Student: A proline in a helical stretch of the target, a cupin domain-containing protein from Actinomycetota, rests against a leucine and a tryptophan of this nanobody.

The target: MANNVTKVHLLDDIKDLAEPAGFGDQLETRFARAALNSKEGALGFQRIKPGQRQPFGHKQKEQEEIHVVIAGSGRVKVDHDFVDLVQYDAIRISPDVVRQFEAGPDGMDLIIFGSPAGDPTKVGGGDSITYKKFWDA

The starting nanobody, our working design: QVQLQESGGGLVQPGGSLRLSCAASGSTIDDLFIGWYRQVPGKERELVATIFDGEPRPFADSARGRFTISRGNAKNTVYLQMNNLKPEDTAVYYCWSVGFFDLSDETWGQGTQVTVSS

Here is the predicted structure of the unmutated complex.
């Protein structure tokens, strides 16, 4: 039986969404779930530019997320704590934990895996809740 | 699941005004990057304006000073107020959103036609 196999290049084939949202100076963000036609999870790429920070914190209602640093270094604020991250660190963050990432001086590239969010027949957002003032709170 | 419904397009005289509305469902607009693109036939879609948490984000140079993006949280709706309209503003206007870290694709409305002619 032939497998249904989908390959994409994260940087060449997937549109950056950060610049249209007004955050192109801080980061690139690229969501691969639709392009991969993924049914059982979601994959994202985020490049945080040197010394920059994600523009806000967020949490997930249902999805567990795993972040892998694939280049550079930085840190993440999780609730009230900071965790330093270097290349090839992986951090699992449960739903309902507020997090915000900041890149070190050489930037930080992340692969982000998310678990399925509820009904697998529904596509798209609605699981995240954002916190604009999380970092300084 | 996020869904977007545009309204408010139509035919207007040069110099006139229109207010476009984009009603969102499936998420609160506080959690979305949401805004407007427009498309003239034969051209690529152009970003007009976005808003997150009450703060407008970059406008197209051609719309700067004439268009204002705002939101009404009670109605979960984003508005594009378009003043001093010119024939070159004629386009289909699309509401657009993406959730930060939802790992989902962007969402588009079906579009609303704005026609500026005498």
């Amino acid at each position: 039986m032939a497998n249904n196999v989908t390959k994409v290049h994260l940087l060449d084939d997937i549109k950056d969404l950060a610049e249209p949202a007004g955050f192109g100076d801080q980061l690139e963000t690229r969501f691969a779930r639709a392009a991969l036609n993924s049914k059982e999870g979601a994959l994202g790429f985020q490049r945080i530019k040197p010394g920059q920070r994600q523009p806000f914190g967020h949490k997930q209602k249902e999805q567990e997320e795993i972040h892998v640093v694939i280049a550079g270094s930085g840190r993440v604020k999780v609730d009230h704590d900071f965790v330093d991250l270097v290349q090839y660190d992986a951090i699992r963050i449960s739903p309902d934990v507020v997090r915000q990432f900041e890149a070190g001086p050489d930037g930080m590239d992340l692969i982000i895996f998310g678990s399925p969010a509820g009904d697998p027949t529904k596509v798209g957002g609605g699981d995240s809740i954002t916190y604009k003032k999380f970092w300084d709170a | 699941q996020v869904q977007l419904q545009e309204s408010g397009g139509g035919l207007v005289q040069p110099g006139g005004s229109l207010r476009l509305s984009c009603a969102a469902s499936g998420s609160t607009i506080d959690d979305l990057f949401i805004g407007w693109y427009r498309q003239v036939p034969g051209k690529e879609r152009e970003l007009v304006a976005t808003i997150f948490d009450g703060e407008p984000r970059p406008f197209a140079d051609s719309a700067r000073g004439r268009f204002t993006i705002s939101r009404g949280n009670a109605k979960n709706t984003v508005y594009l107020q378009m003043n001093n309209l010119k024939p070159e503003d004629t386009a289909v206007y699309y509401c657009w959103s993406v959730g930060f870290f939802d790992l989902s694709d962007e969402t588009w409305g079906q579009g609303t036609q704005v026609t500026v002619s005498s």

Tutor: That is target P20, beside binder L47 and W96. Numbering is sequential along each chain, with no antibody scheme. All structures and binding changes here are computed predictions, not measurements.

Student: What is the verdict on R57F, F100V and F101T together?

Tutor: Detrimental, by prediction. Binder R57 in CDR2 originally touches target G22, while in CDR3, F100 meets target L27 and P55, and F101 meets Q54 and H58. The mutant has no reliable pose, so its contacts cannot explain the loss.

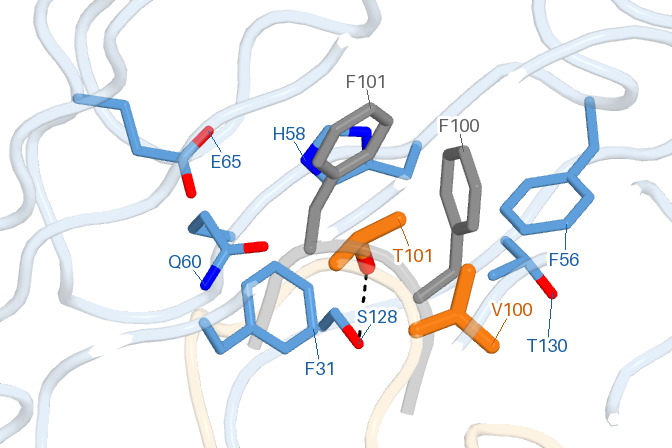
F100V and F101T near target F31, F56 and H58, with old side chains gray, new ones orange and target residues blue. In every panel, a dashed line is a polar contact in that particular model; some don't hold up in repeat predictions, and the text doesn't count them.

Student: What is the net effect of F33P in CDR1?

Tutor: A predicted gain, so it enters the working design. Phenylalanine touches target A21, F23 and F56; proline reaches only A21. The smaller, rigid residue may let the binder settle differently.

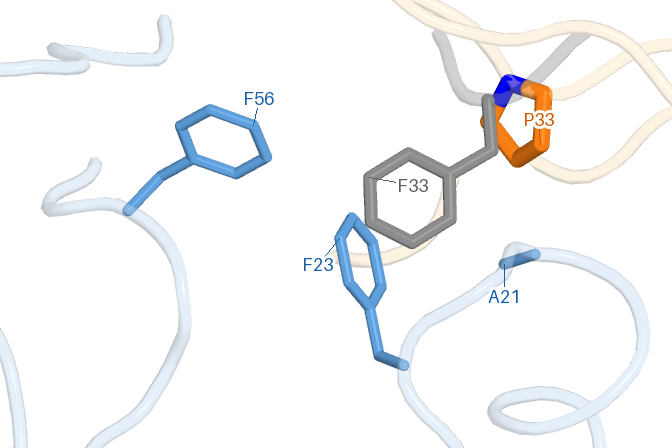
F33P beside target A21, F23 and F56.

Student: Does a mutant with P58L, G99D and F100L retain less affinity?

Tutor: No, it is predicted to hold more, and all three carry forward. In CDR2, L58 reaches target P20, where proline had no steady contact. Position 99 barely meets the target either way. L100 keeps target A21, F23 and T29, exchanging A18 and L27 for L17. Leucine plausibly suits these largely nonpolar surfaces, but no replacement earns individual credit.

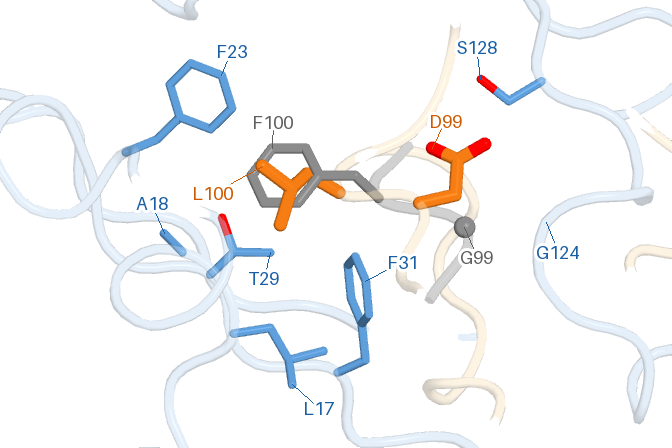
F100L and G99D near target L17, F23, F31 and S128.

Student: Is combining D31Y, D102L and D105F favourable or unfavourable?

Tutor: Unfavourable in the prediction. Y31 loses aspartate's salt bridge to target K132. L102 abandons hydrogen bonds to target D127 and S128 to lie against A42, L43, I112 and F113, while F105 adds R33 and P120 to its A34 contact. The added nonpolar contact apparently fails to repay the lost polar bonds.

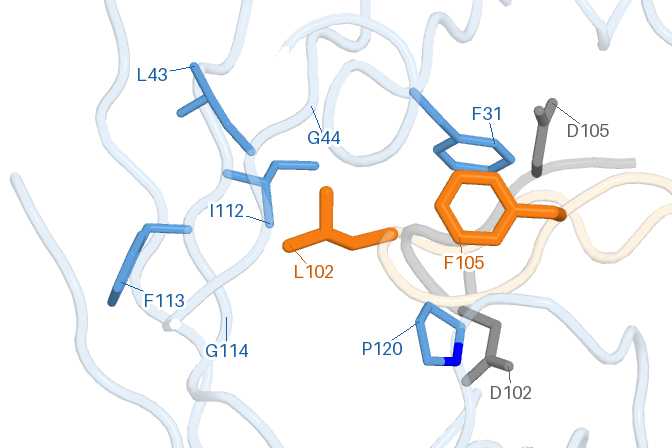
D102L and D105F near target L43, I112, F113 and P120.

Student: Do R57I, F101H and T107I reduce the binder's hold?

Tutor: Yes, the modelled hold is reduced. Isoleucine lacks R57's hydrogen bond to the target's G22 backbone and its F23 contact. H101 keeps target F56 and H58 but loses Q54 and P55. Position 107 only grazes the target, so the other two are likelier causes.

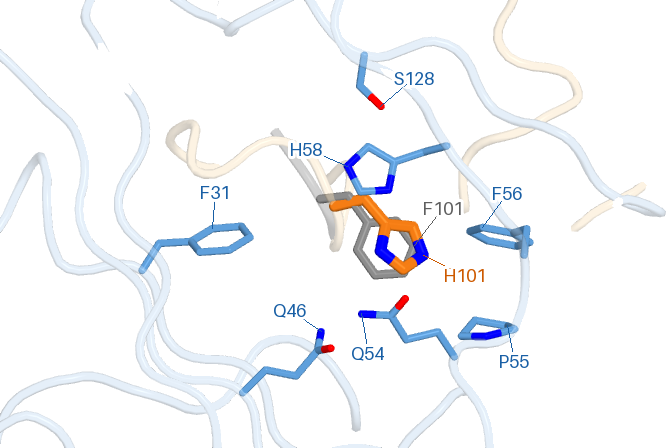
F101H near target Q54, P55, F56 and H58.

Student: Is G26D with L100I and F101I an upgrade?

Tutor: No, a predicted sideways move, so we keep the working design. In CDR1, D26 merely brushes target K122. I100 loses target L17, A21 and T29 packing but gains F56 and backbone hydrogen bonds to T29 and Q46. I101 retains Q54, F56 and H58, suggesting a nonaromatic hydrophobic residue can serve there.

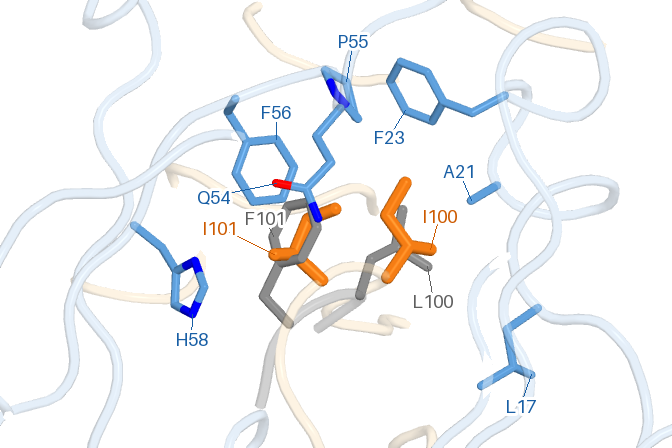
L100I and F101I near target L17, F23, F56 and H58.

Student: And the verdict on T50K in CDR2?

Tutor: Strongly detrimental, as computed. Threonine hydrogen-bonds to the backbone of target P20 and sits against A21; lysine only skims A21 and G22. Binder L47 also loses P20, and R57 its bond to G22. A long, charged side chain probably fits this spot poorly.

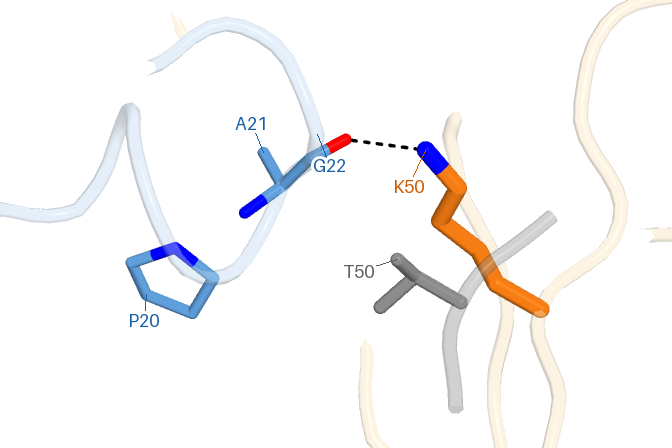
T50K beside target P20, A21 and G22.

Student: What does L58E do to binding overall?

Tutor: No net effect is predicted, and leucine stays. Glutamate touches target G22 instead of P20, so that leucine contact seems dispensable.

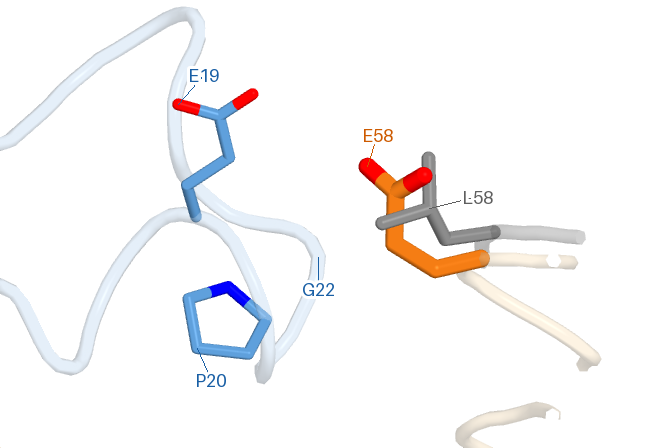
L58E near target E19, P20 and G22.

Student: Does the R57Q, S104Y and T107W mutant retain less affinity?

Tutor: Yes, less is expected. Q57 touches target G22 but loses arginine's hydrogen bond and F23 contact. Y104 reaches target R33, A42 and G124, where serine only brushed F31, and W107 remains marginal. Binder D102 also loses its contacts with target S128. The extra bulk may displace CDR3, though the causes are entangled.

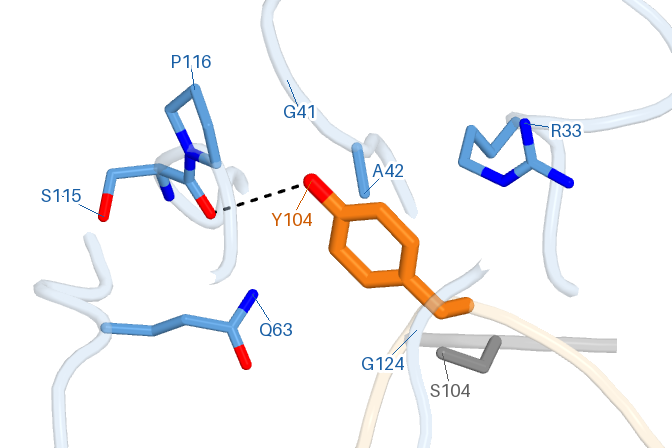
S104Y near target R33, A42 and G124.

Student: Are T28D, D102G and E106D together favourable or unfavourable?

Tutor: Favourable, the prediction says, and all three join the working design. Position 28 has no steady target contact either way. G102 gives up hydrogen bonds to target D127 and S128, while D106 keeps the K15 salt bridge and adds L17. Binder F101 gains Q46 and a backbone hydrogen bond to target Q60, perhaps because glycine frees the loop.

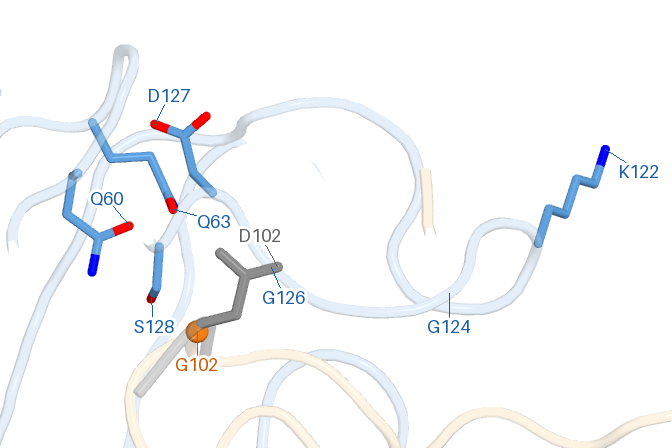
D102G near target Q60, Q63, D127 and S128.

Student: Does the reversal P33F loosen the hold?

Tutor: Yes, the predicted hold weakens, so proline stays. Phenylalanine regains target F23 and F56, but binder L47 and T50 lose their contacts with P20. The ring seems to gain its own contacts at its neighbours' expense.

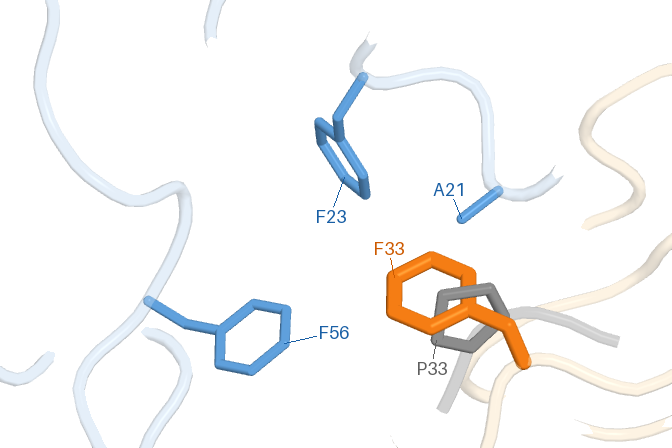
P33F beside target A21, F23 and F56.

Student: Is L58I an upgrade?

Tutor: No, it is computed as a sideways move and is not kept. Leucine touches target P20 and G22, isoleucine only G22. As with glutamate, this position looks tolerant.

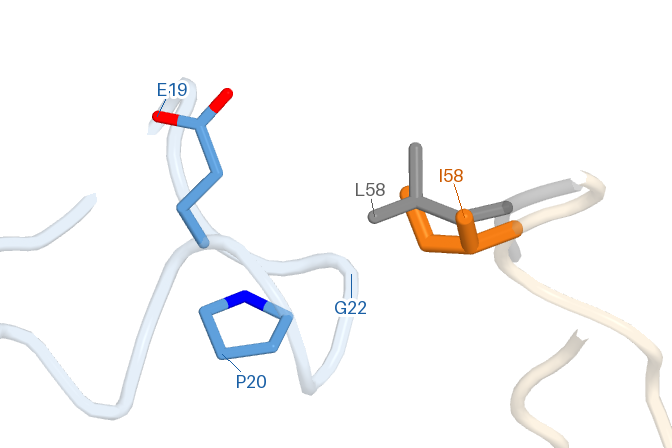
L58I near target E19, P20 and G22.

Student: What is the verdict on D106E?

Tutor: Neutral, by prediction; aspartate stays. Both acids pair with target K15 and touch L17, so charge probably matters more than length. The earlier gain thus seems to owe more to D102G or T28D.

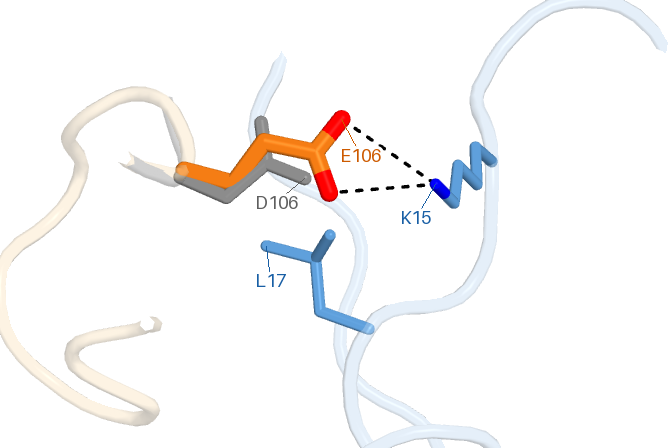
D106E beside target K15 and L17.

Student: What is the net effect of T50E?

Tutor: A large predicted loss. Glutamate touches target A21 but cannot donate threonine's hydrogen bond to the P20 backbone. Binder R57 loses target F23, and L58 loses P20. Since both charges fare badly, size and hydrogen bonding are the likelier issues.

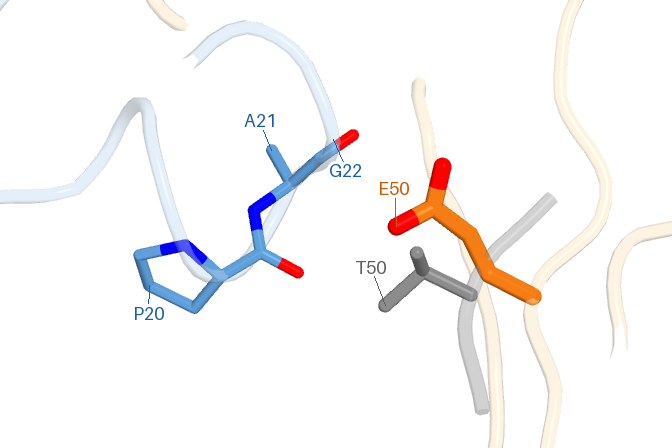
T50E beside target P20, A21 and G22.

Student: Does the D31S mutant retain less affinity?

Tutor: No, its predicted affinity is about the same, and D31 remains. Serine keeps the backbone hydrogen bond and packing with target T130. The K132 salt bridge disappears at no evident cost.

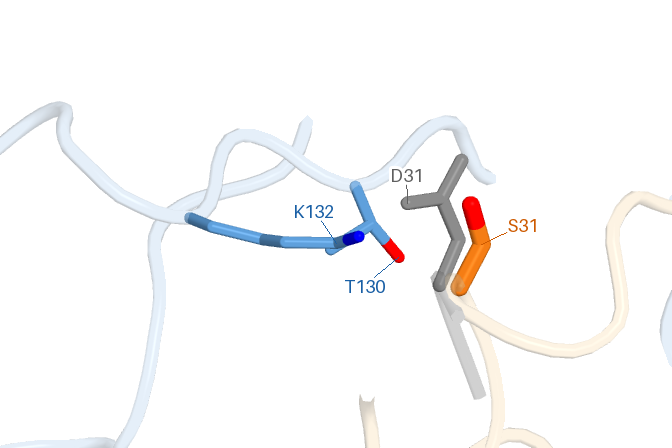
D31S beside target T130 and K132.

Student: Is the set D30Y, T50G and F101W favourable or unfavourable?

Tutor: Strongly unfavourable, as modelled, and the pose shifts. Y30 loses the backbone hydrogen bond to target K132, and G50 loses the bond to P20. W101 exchanges target Q46 for P55 and T130. Losing threonine is a plausible cause, which would mean smallness alone is insufficient, but it is not isolated here.

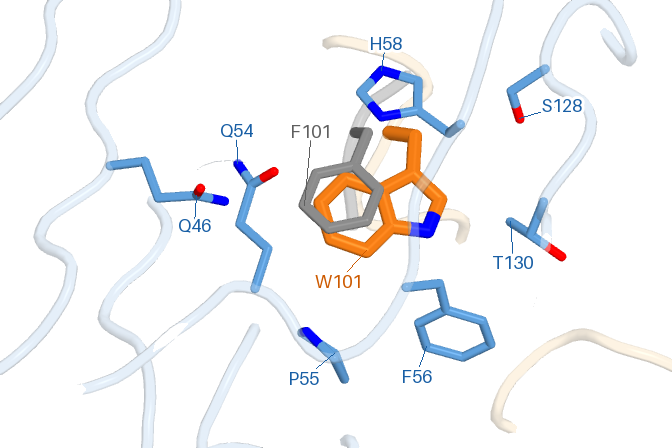
F101W near target Q54, F56, H58 and T130.

Student: Do T50R, F52E and T107A weaken the hold?

Tutor: Yes, the predicted hold falls sharply, and the binder repositions. R50 still hydrogen-bonds to target P20, so that bond alone is no guarantee. E52 gives up phenylalanine's packing against target F23, F56 and K132, while A107 picks up V123. Bulk at 50 and charge beside aromatic rings could both contribute.

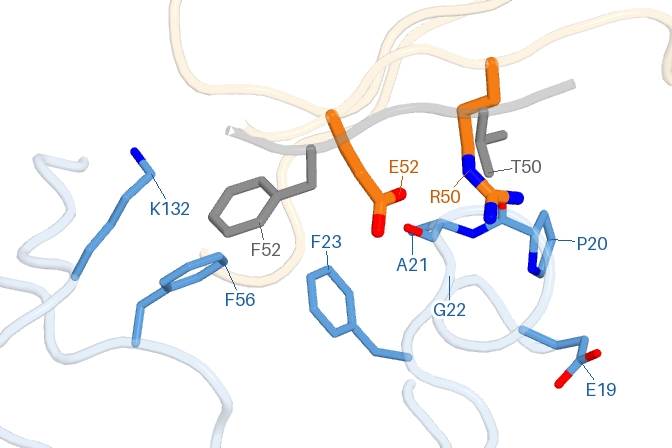
T50R and F52E near target P20, F23, F56 and K132.

Student: Is D31Y alone an upgrade?

Tutor: No, the prediction is a sideways move, so it is left out. Tyrosine keeps the backbone bond to target T130 and adds I129 but loses the K132 salt bridge. This points to D102L or D105F in the earlier combined loss, although the background differs.

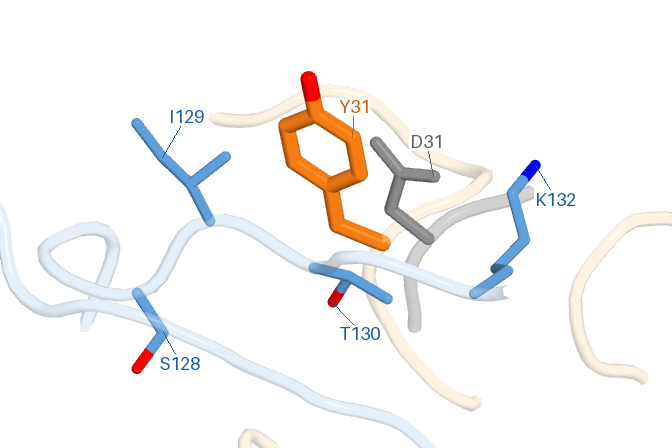
D31Y near target I129, T130 and K132.

Student: Which design is best overall?

Tutor: The one carrying T28D, F33P, P58L, G99D, F100L, D102G and E106D. It is predicted to bind far better than the start, with a confidently modelled interface.

Its sequence: QVQLQESGGGLVQPGGSLRLSCAASGSDIDDLPIGWYRQVPGKERELVATIFDGEPRLFADSARGRFTISRGNAKNTVYLQMNNLKPEDTAVYYCWSVDLFGLSDDTWGQGTQVTVSS

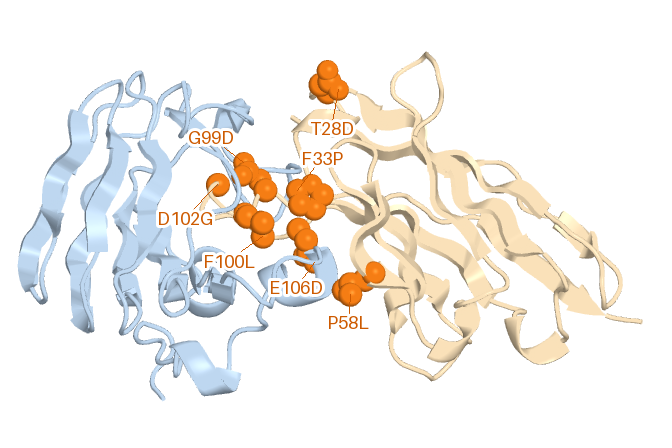
The final complex, with the target pale blue, the binder pale orange and side chains differing from the start as orange spheres.

Student: What does this target want from a binder?

Tutor: The predictions favor a close fit around target P20 to F23: threonine at binder 50 for the backbone hydrogen bond, compact proline at 33, and L47 and W96 alongside. F52 and R57 look worth keeping, though they change only in combinations.

In CDR3, the favored design places hydrophobic side chains at 100, 101 and 103, against target L17 and F23, F56 and H58, and F31 and I112, respectively. It has glycine at 102 and an acid at 106 facing target K15. Binder positions 31 and 58 tolerate varied side chains.

The predictions argue against long, charged residues at 50, phenylalanine at 33, and adding bulk to CDR3 merely to touch more of the target.